Client: The target is a bacterial HIT family hydrolase: MDKDCLFCKIVAGEIPADKVFEDEDFIAIIDIKPVNLGHILLLPKKHYRNLLDLPADILDKLGGHLQKLSLAVKQATGADGINIGMNNEGAAGQLIFHQHSHIMPRFTNDGFHHWQGKENYTSEDFKKIVEEIKRAL

The starting design is a 69-residue minibinder: SYLDAEERLLRFFRELLEELREGEDLRATVDYARALLRRYAENDPELRELFRQIRRAAEENERRRRRRR

In silico complex, binder last:
């Protein structure tokens, strides 16, 4: 447990949170700055920085928890859709460096927008990046 | 011991203020503390006053960092 981590403090009971789920390895809490009411955070109890360094035993359980909690959030809120998001590193918007997954209820015309793509890359850019990604696997 | 949300926030805010007065850069933590106050203790006058002190300490740390750069 990292004593300077806000989410570690929540897991330890030092900071209040509204828990909606807890098991041996995970806790799910209400996001206090939600995109819509019912927005929750799913996080491991142990401190890992983000998705990129989760151990296999935690990672193996993550998908099942995400599905179960998304269905519960969708039913409880009447949402038209669900976003699941993870911000990995500061450039992607990570502000608290304890891995957490957002589960966000969405409604038609709820005022939030998806990110925009770019159209300024060439065919050679795409060919090269495909090979570089394959090489890094 | 069992502590209610306001008691836990008082302990957390006092610790945060001490760290800020020692010069720590805790901007993300201060923003989260603001959200905690709003969610759990919006009408608690002691916590509201303590958070004003937290904000002032954080602003002073920003001024010091800018002068040292």
């Amino acid at each position: 447990m990292d004593k300077d981590c806000l989410f570690c403090k929540i897991v330890a009971g030092e900071i209040p949170a509204d828990k909606v789920f807890e098991d041996e390895d995970f806790i799910a809490i209400i996001d206090i700055k939600p995109v819509n009411l019912g927005h929750i955070l799913l996080l491991p109890k142990k401190h890992y920085r983000n998705l990129l360094d989760l151990p296999a035993d935690i990672l193996d359980k993550l998908g099942g928890h995400l599905q179960k909690l998304s269905l519960a959030v969708k039913q409880a809120t009447g949402a038209d859709g669900i976003n699941i998001g993870m911000n990995n590193e500061g450039a992607a918007g990570q502000l608290i460096f304890h891995q957490h997954s957002h589960i966000m209820p969405r409604f038609t015309n709820d005022g939030f927008h998806h990110w925009q793509g770019k159209e300024n890359y060439t065919s050679e850019d795409f060919k090269k990046i495909v090979e570089e990604i394959k090489r890094a696997l | 011991s069992y502590l209610d949300a306001e008691e836990r926030l008082l302990r957390f805010f006092r610790e945060l203020l001490e760290e800020l007065r020692e010069g720590e850069d805790l901007r993300a933590t201060v923003d989260y503390a603001r959200a905690l106050l709003r969610r759990y203790a919006e009408n608690d006058p002691e916590l509201r006053e303590l958070f004003r002190q937290i904000r002032r300490a954080a602003e002073e740390n920003e001024r010091r960092r800018r002068r040292r750069r």

Where do they meet?

Consultant: The target offers helical L6, F7, K9 and I10, plus loop residues D4, G13 through D18, I32, K33, L95 and I96: a hydrophobic patch mixed with charges. Binder helices 1 and 2 cover it. All structures and outcomes here are predictions, with no binding measurements behind them.

Client: With that as the working design, what does Y32D do?

Consultant: It is far less likely to bind, by the model. Binder Y32, on helix 2, rests against target L6, I10 and I32; with aspartate, no reliable pose emerges. A short, charged side chain probably suits that greasy surface poorly.

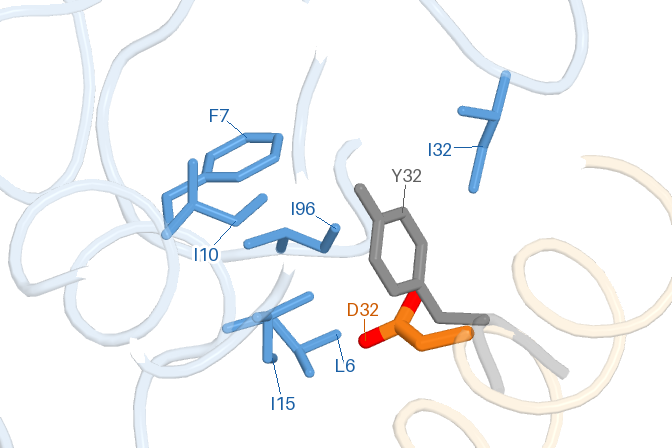
Y32D overlaid on the earlier pose, with the old side chain gray, the new one orange, and target residues including L6, I10 and I32 blue. In every panel, a dashed line is a polar contact in that particular model; the description keeps to bonds found in a majority of the models.

Client: And Y32W+R34V?

Consultant: The model makes binding much less likely and cannot place this candidate confidently. The changes enlarge the ring facing target L6, I10 and I32 and remove a helix 2 positive charge near target K33. Easing that repulsion sounds helpful, but neither change is isolated.

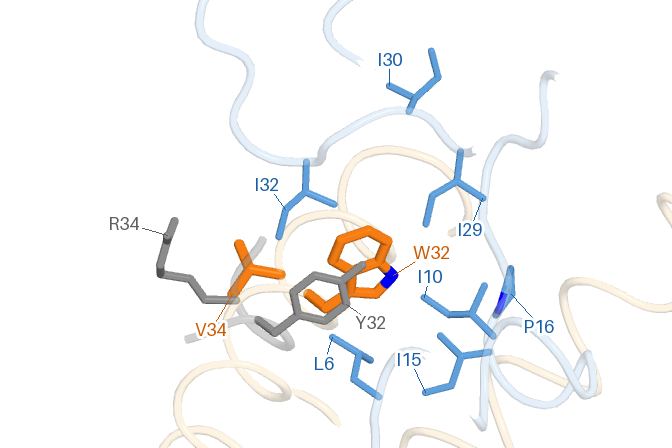
Y32W+R34V, with target L6, I10, I15 and I32.

Client: What about E7R+Y40F?

Consultant: It is about as likely to bind, by the model, and is not kept. Position 7, on helix 1, has no steady target contact either way. On helix 2, F40 loses tyrosine's hydrogen bonds to target D18 but still lies against P16, A17 and D18.

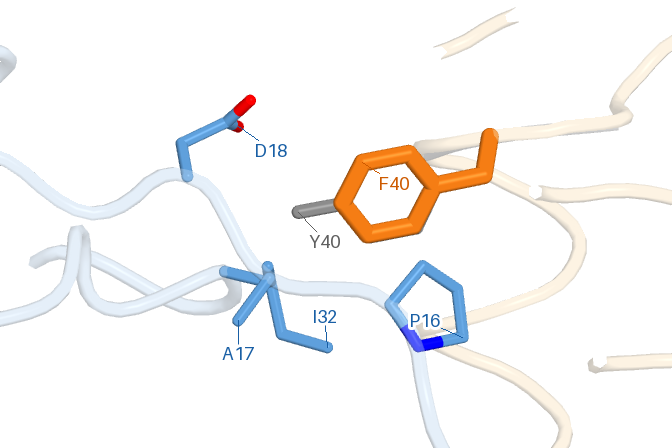
Y40F beside target P16, A17 and D18.

Client: How does R8K+E19R fare?

Consultant: It is more likely to bind, by the model, and becomes the working design. On helix 1, K8 keeps arginine's hydrogen bond to the target G13 backbone and its contacts with E14 and P16, adding packing against G13. Binder E19 sits near the similarly negative target D4, whereas R19 forms a salt bridge with it. That reversal plausibly helps, though the changes come together.

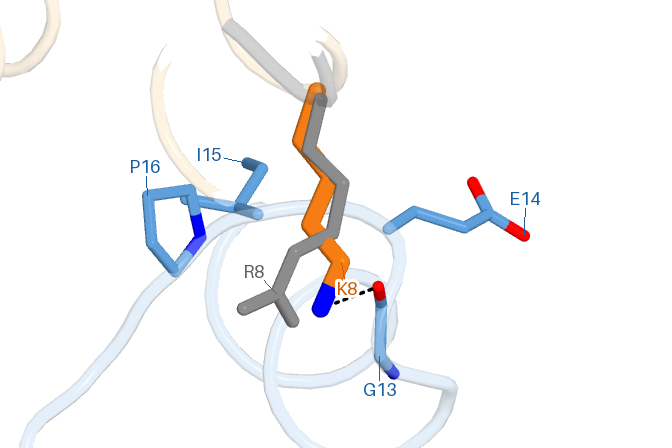
R8K beside target G13, E14 and P16.

Client: What does T29F do?

Consultant: Predicted binding is about as likely as before, so T29 stays. This helix 2 threonine only grazes target L6, while phenylalanine lies against D4 and L6. The added contact brings no evident benefit.

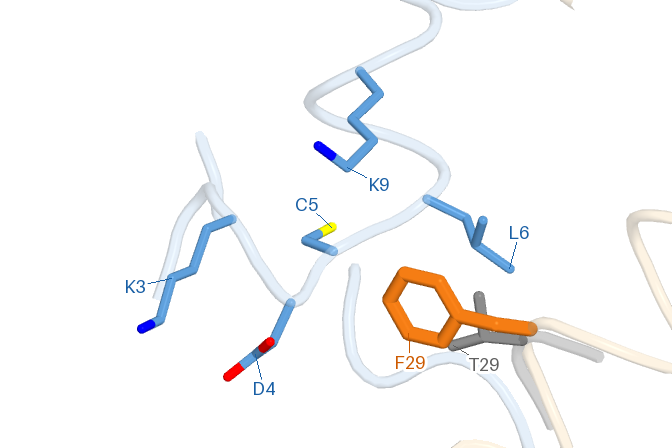
T29F near target D4 and L6.

Client: And L9W?

Consultant: Binding becomes far less likely in the model. Binder L9, on helix 1, leans on target P16, and tryptophan leaves no dependable pose. The large ring may not fit there.

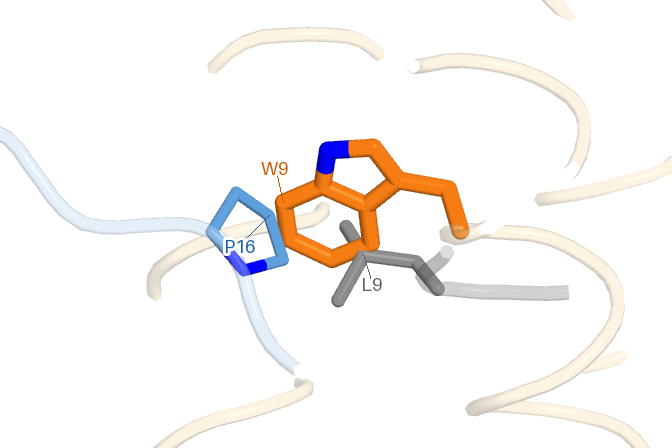
L9W beside target P16.

Client: What happens with K8L+D31N?

Consultant: By the model, this candidate is much less likely to bind, and its placement is uncertain. Leucine cannot supply the lysine side chain's hydrogen bond to target G13, and asparagine lacks the charge that pairs D31, on helix 2, with target K33. Either loss could matter.

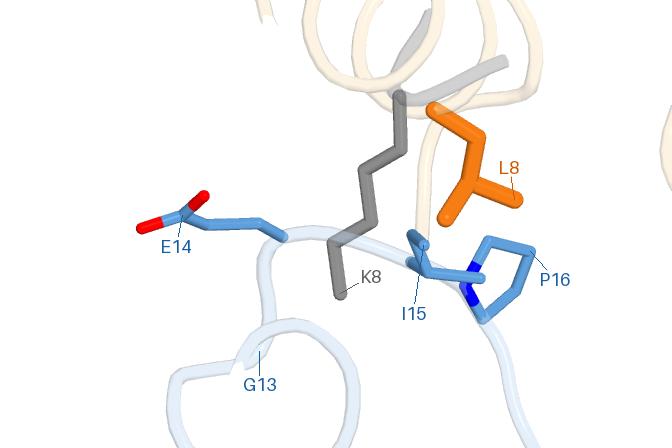
K8L overlaid on the earlier pose, with target G13, E14 and P16.

Client: How about K8G+L36R?

Consultant: It is predicted to be far less likely to bind, with no trustworthy pose. Glycine removes the side chain reaching target G13, E14 and P16, and tends to loosen helices. Arginine puts a charge where binder L36, on helix 2, meets hydrophobic target I15 and I32. Both are plausible causes.

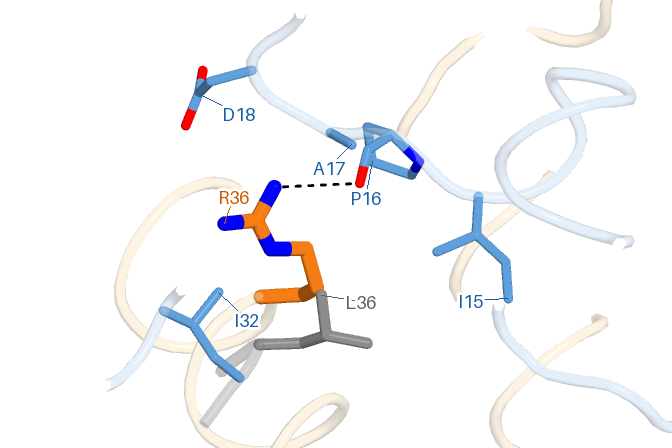
L36R near target I15 and I32.

Client: What does Y40A give?

Consultant: A candidate much less likely to bind, by the model, and without a settled pose. Alanine removes both the ring covering target P16, A17 and D18 and the hydrogen bonds to D18. Since phenylalanine is tolerated, the ring is probably the important part.

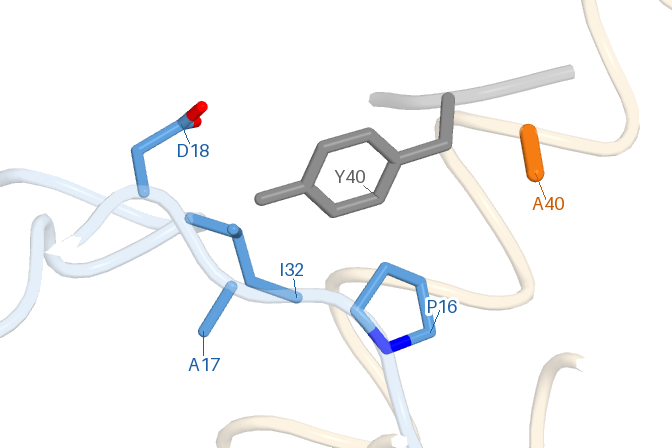
Y40A overlaid on the earlier pose, with target P16, A17 and D18.

Client: And A5W?

Consultant: The model finds it less likely to bind. Binder A5, on helix 1, touches target P16. Tryptophan reaches I15 as well, but binder K8 loses its packing against target G13 and P16, suggesting that the bulk displaces a useful neighbor.

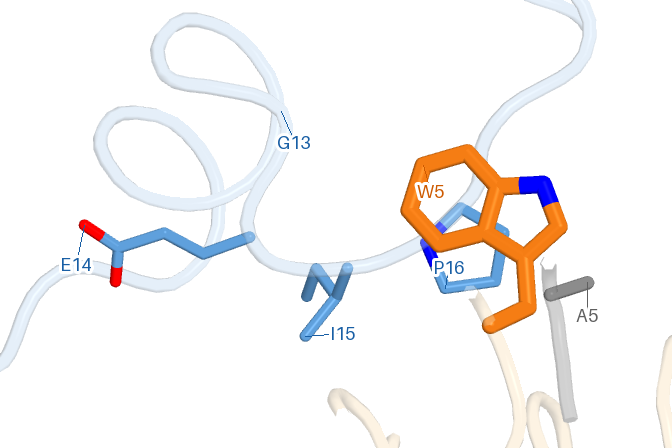
A5W near target G13, I15 and P16.

Client: What about A28V+Q53R?

Consultant: Binding is more likely, by the model, and both changes enter the working design. On helix 2, A28 only brushes target L95, while the larger valine packs against it. Position 53, on helix 3, makes no lasting target contact before or after. The hydrophobic contact is the likelier explanation, but it is not tested alone.

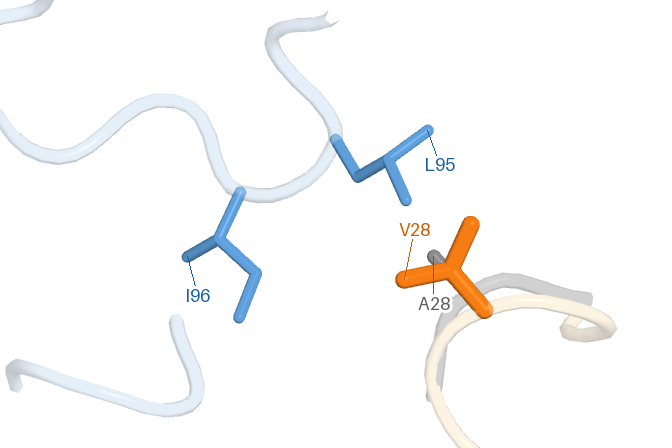
A28V beside target L95 and I96.

Client: How does Y32W+R39L do?

Consultant: This pair is less likely to bind, according to the model. W32 keeps target L6 and I32 and gains F7 and I96, but loses I10. On helix 2, L39 still touches target I32 but lacks arginine's salt bridge to D18. Binder Y40 also loses packing against target A17 and D18. The losses apparently outweigh the gains, whichever change is responsible.

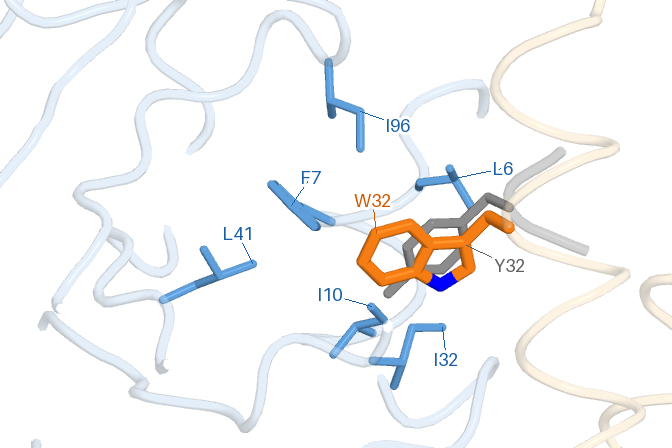
Y32W among target L6, F7, I10, I32 and I96.

Client: And L9E?

Consultant: The prediction is that it is far less likely to bind. Leucine's contact with target P16 gives way to an uncertain pose. Taken with L9W, this suggests the position needs a hydrophobic side chain of moderate size.

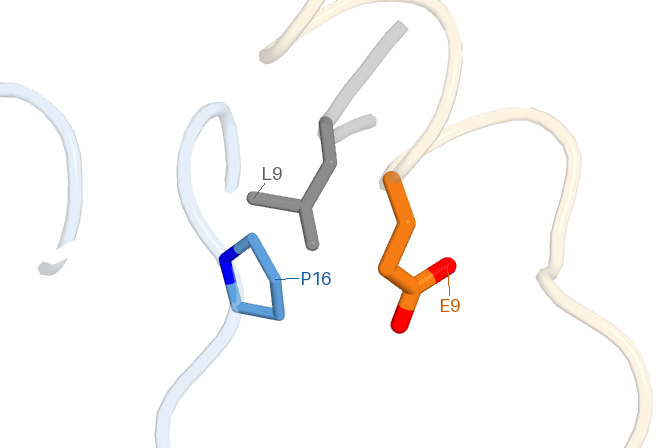
L9E beside target P16.

Client: What does F12D do?

Consultant: It makes binding much less likely, by the model. Binder F12, on helix 1, nestles against target L6, K9 and I15. Aspartate keeps I15 and forms a salt bridge with K9, but loses L6. The charge pair seems a poor substitute for the ring's nonpolar surface.

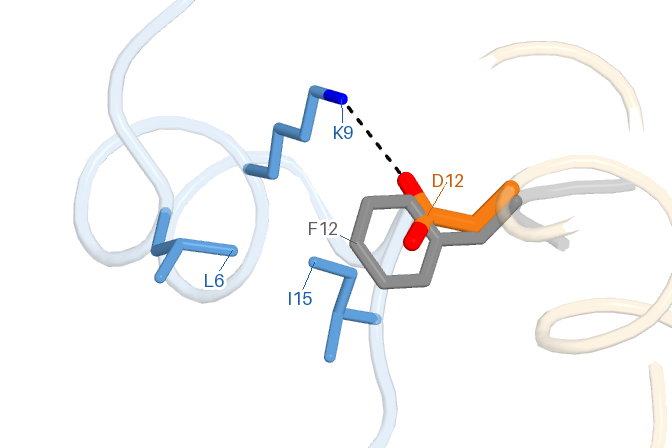
F12D with target L6, K9 and I15.

Client: What about Y40F alone?

Consultant: It is about equally likely to bind in the model, so Y40 stays. The ring still covers target P16, A17 and D18, while the hydrogen bonds to D18 go, as does binder K8's contact with target P16. Those hydrogen bonds appear dispensable.

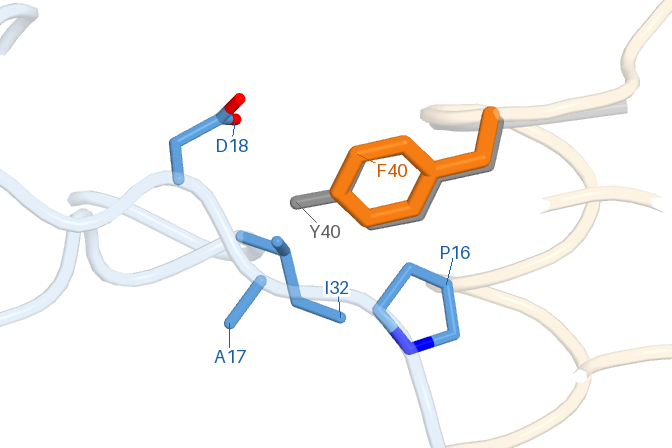
Y40F with target P16, A17, D18 and I32.

Client: And K8H+D31Y?

Consultant: By the model, binding is far less likely. H8 touches only target E14, losing P16 and the hydrogen bond to G13. Y31 packs against target K33 and hydrogen bonds to it, but the salt bridge is gone. As with K8L+D31N, the two effects cannot be separated.

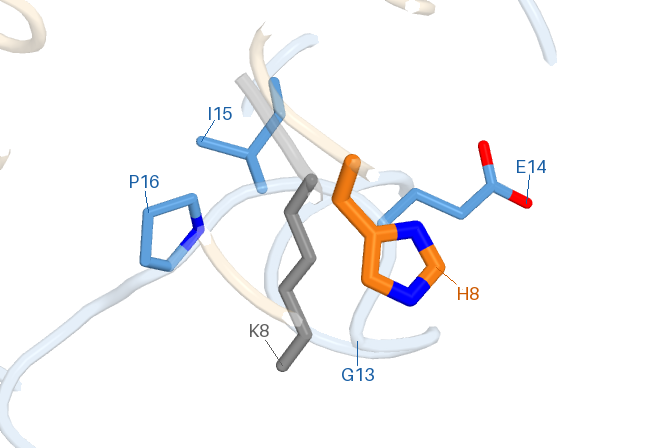
K8H beside target G13, E14 and P16.

Client: How does T29E fare?

Consultant: It is more likely to bind, by the model, and joins the working design. Glutamate packs against target L6, which threonine hardly reaches, while binder E15 now sits near the like-charged target D4. Since phenylalanine also reaches L6 without benefit, the contacts do not explain the gain.

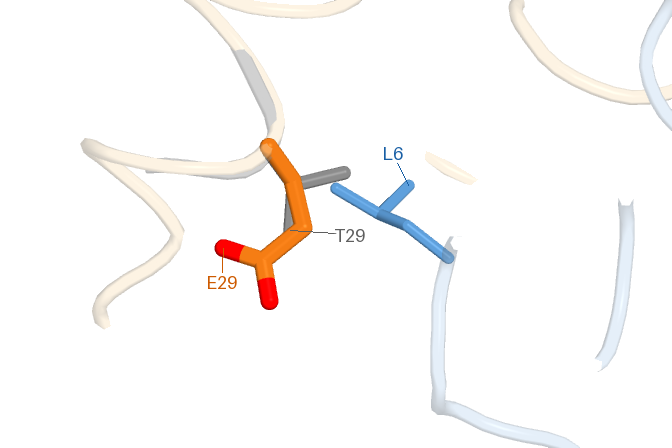
T29E beside target L6.

Client: What about R19Y+D31Q?

Consultant: The model rates it less likely to bind. Binder R19 and D31 form salt bridges with target D4 and K33 respectively, and neither replacement holds a steady contact. Binder R34 no longer sits near target K33, but that relief apparently does not compensate.

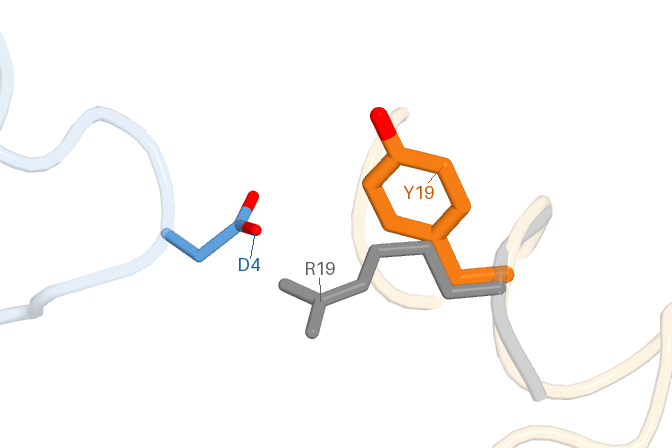
R19Y near target D4.

Client: Which design comes out best overall?

Consultant: The one carrying R8K+E19R+A28V+T29E+Q53R. By the model, it is far more likely to bind than the start, and its interface is confidently predicted. Its sequence is: SYLDAEEKLLRFFRELLERLREGEDLRVEVDYARALLRRYAENDPELRELFRRIRRAAEENERRRRRRR

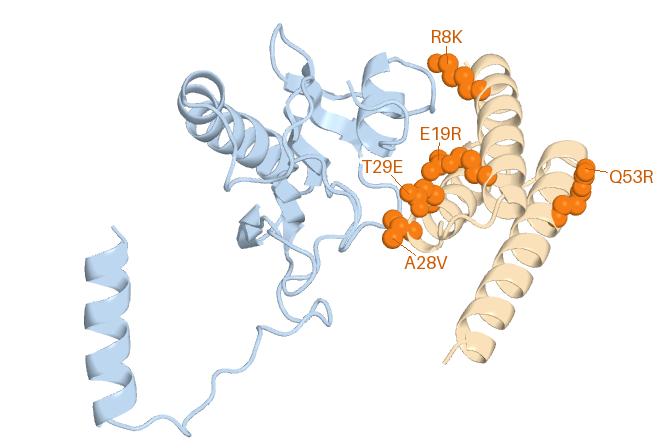
The final complex, with the target pale blue, the binder pale orange and the side chains that differ from the start as orange spheres.

Client: So what does this target want from a binder?

Consultant: The predictions favor a hydrophobic center: binder F12 and Y32 against the target helix around L6, L36 against target I15 and I32, and an aromatic ring, tyrosine or phenylalanine, at position 40 over target P16 to D18. Beside target P16, they favor a small residue at binder position 5 and leucine at 9.

Around that center, they favor complementary charges, with binder R19, D31 and R39 facing target D4, K33 and D18, along with binder K8 reaching the target G13 backbone and V28 on target L95. The support for those five comes only from paired changes. Binder E29 is favored on its own, for unclear reasons.

They disfavor acidic residues at binder positions 9, 12 and 32, tryptophan at 5 or 9, and removing the ring at 40. A new contact does not by itself make predicted binding more likely, especially when it costs existing packing.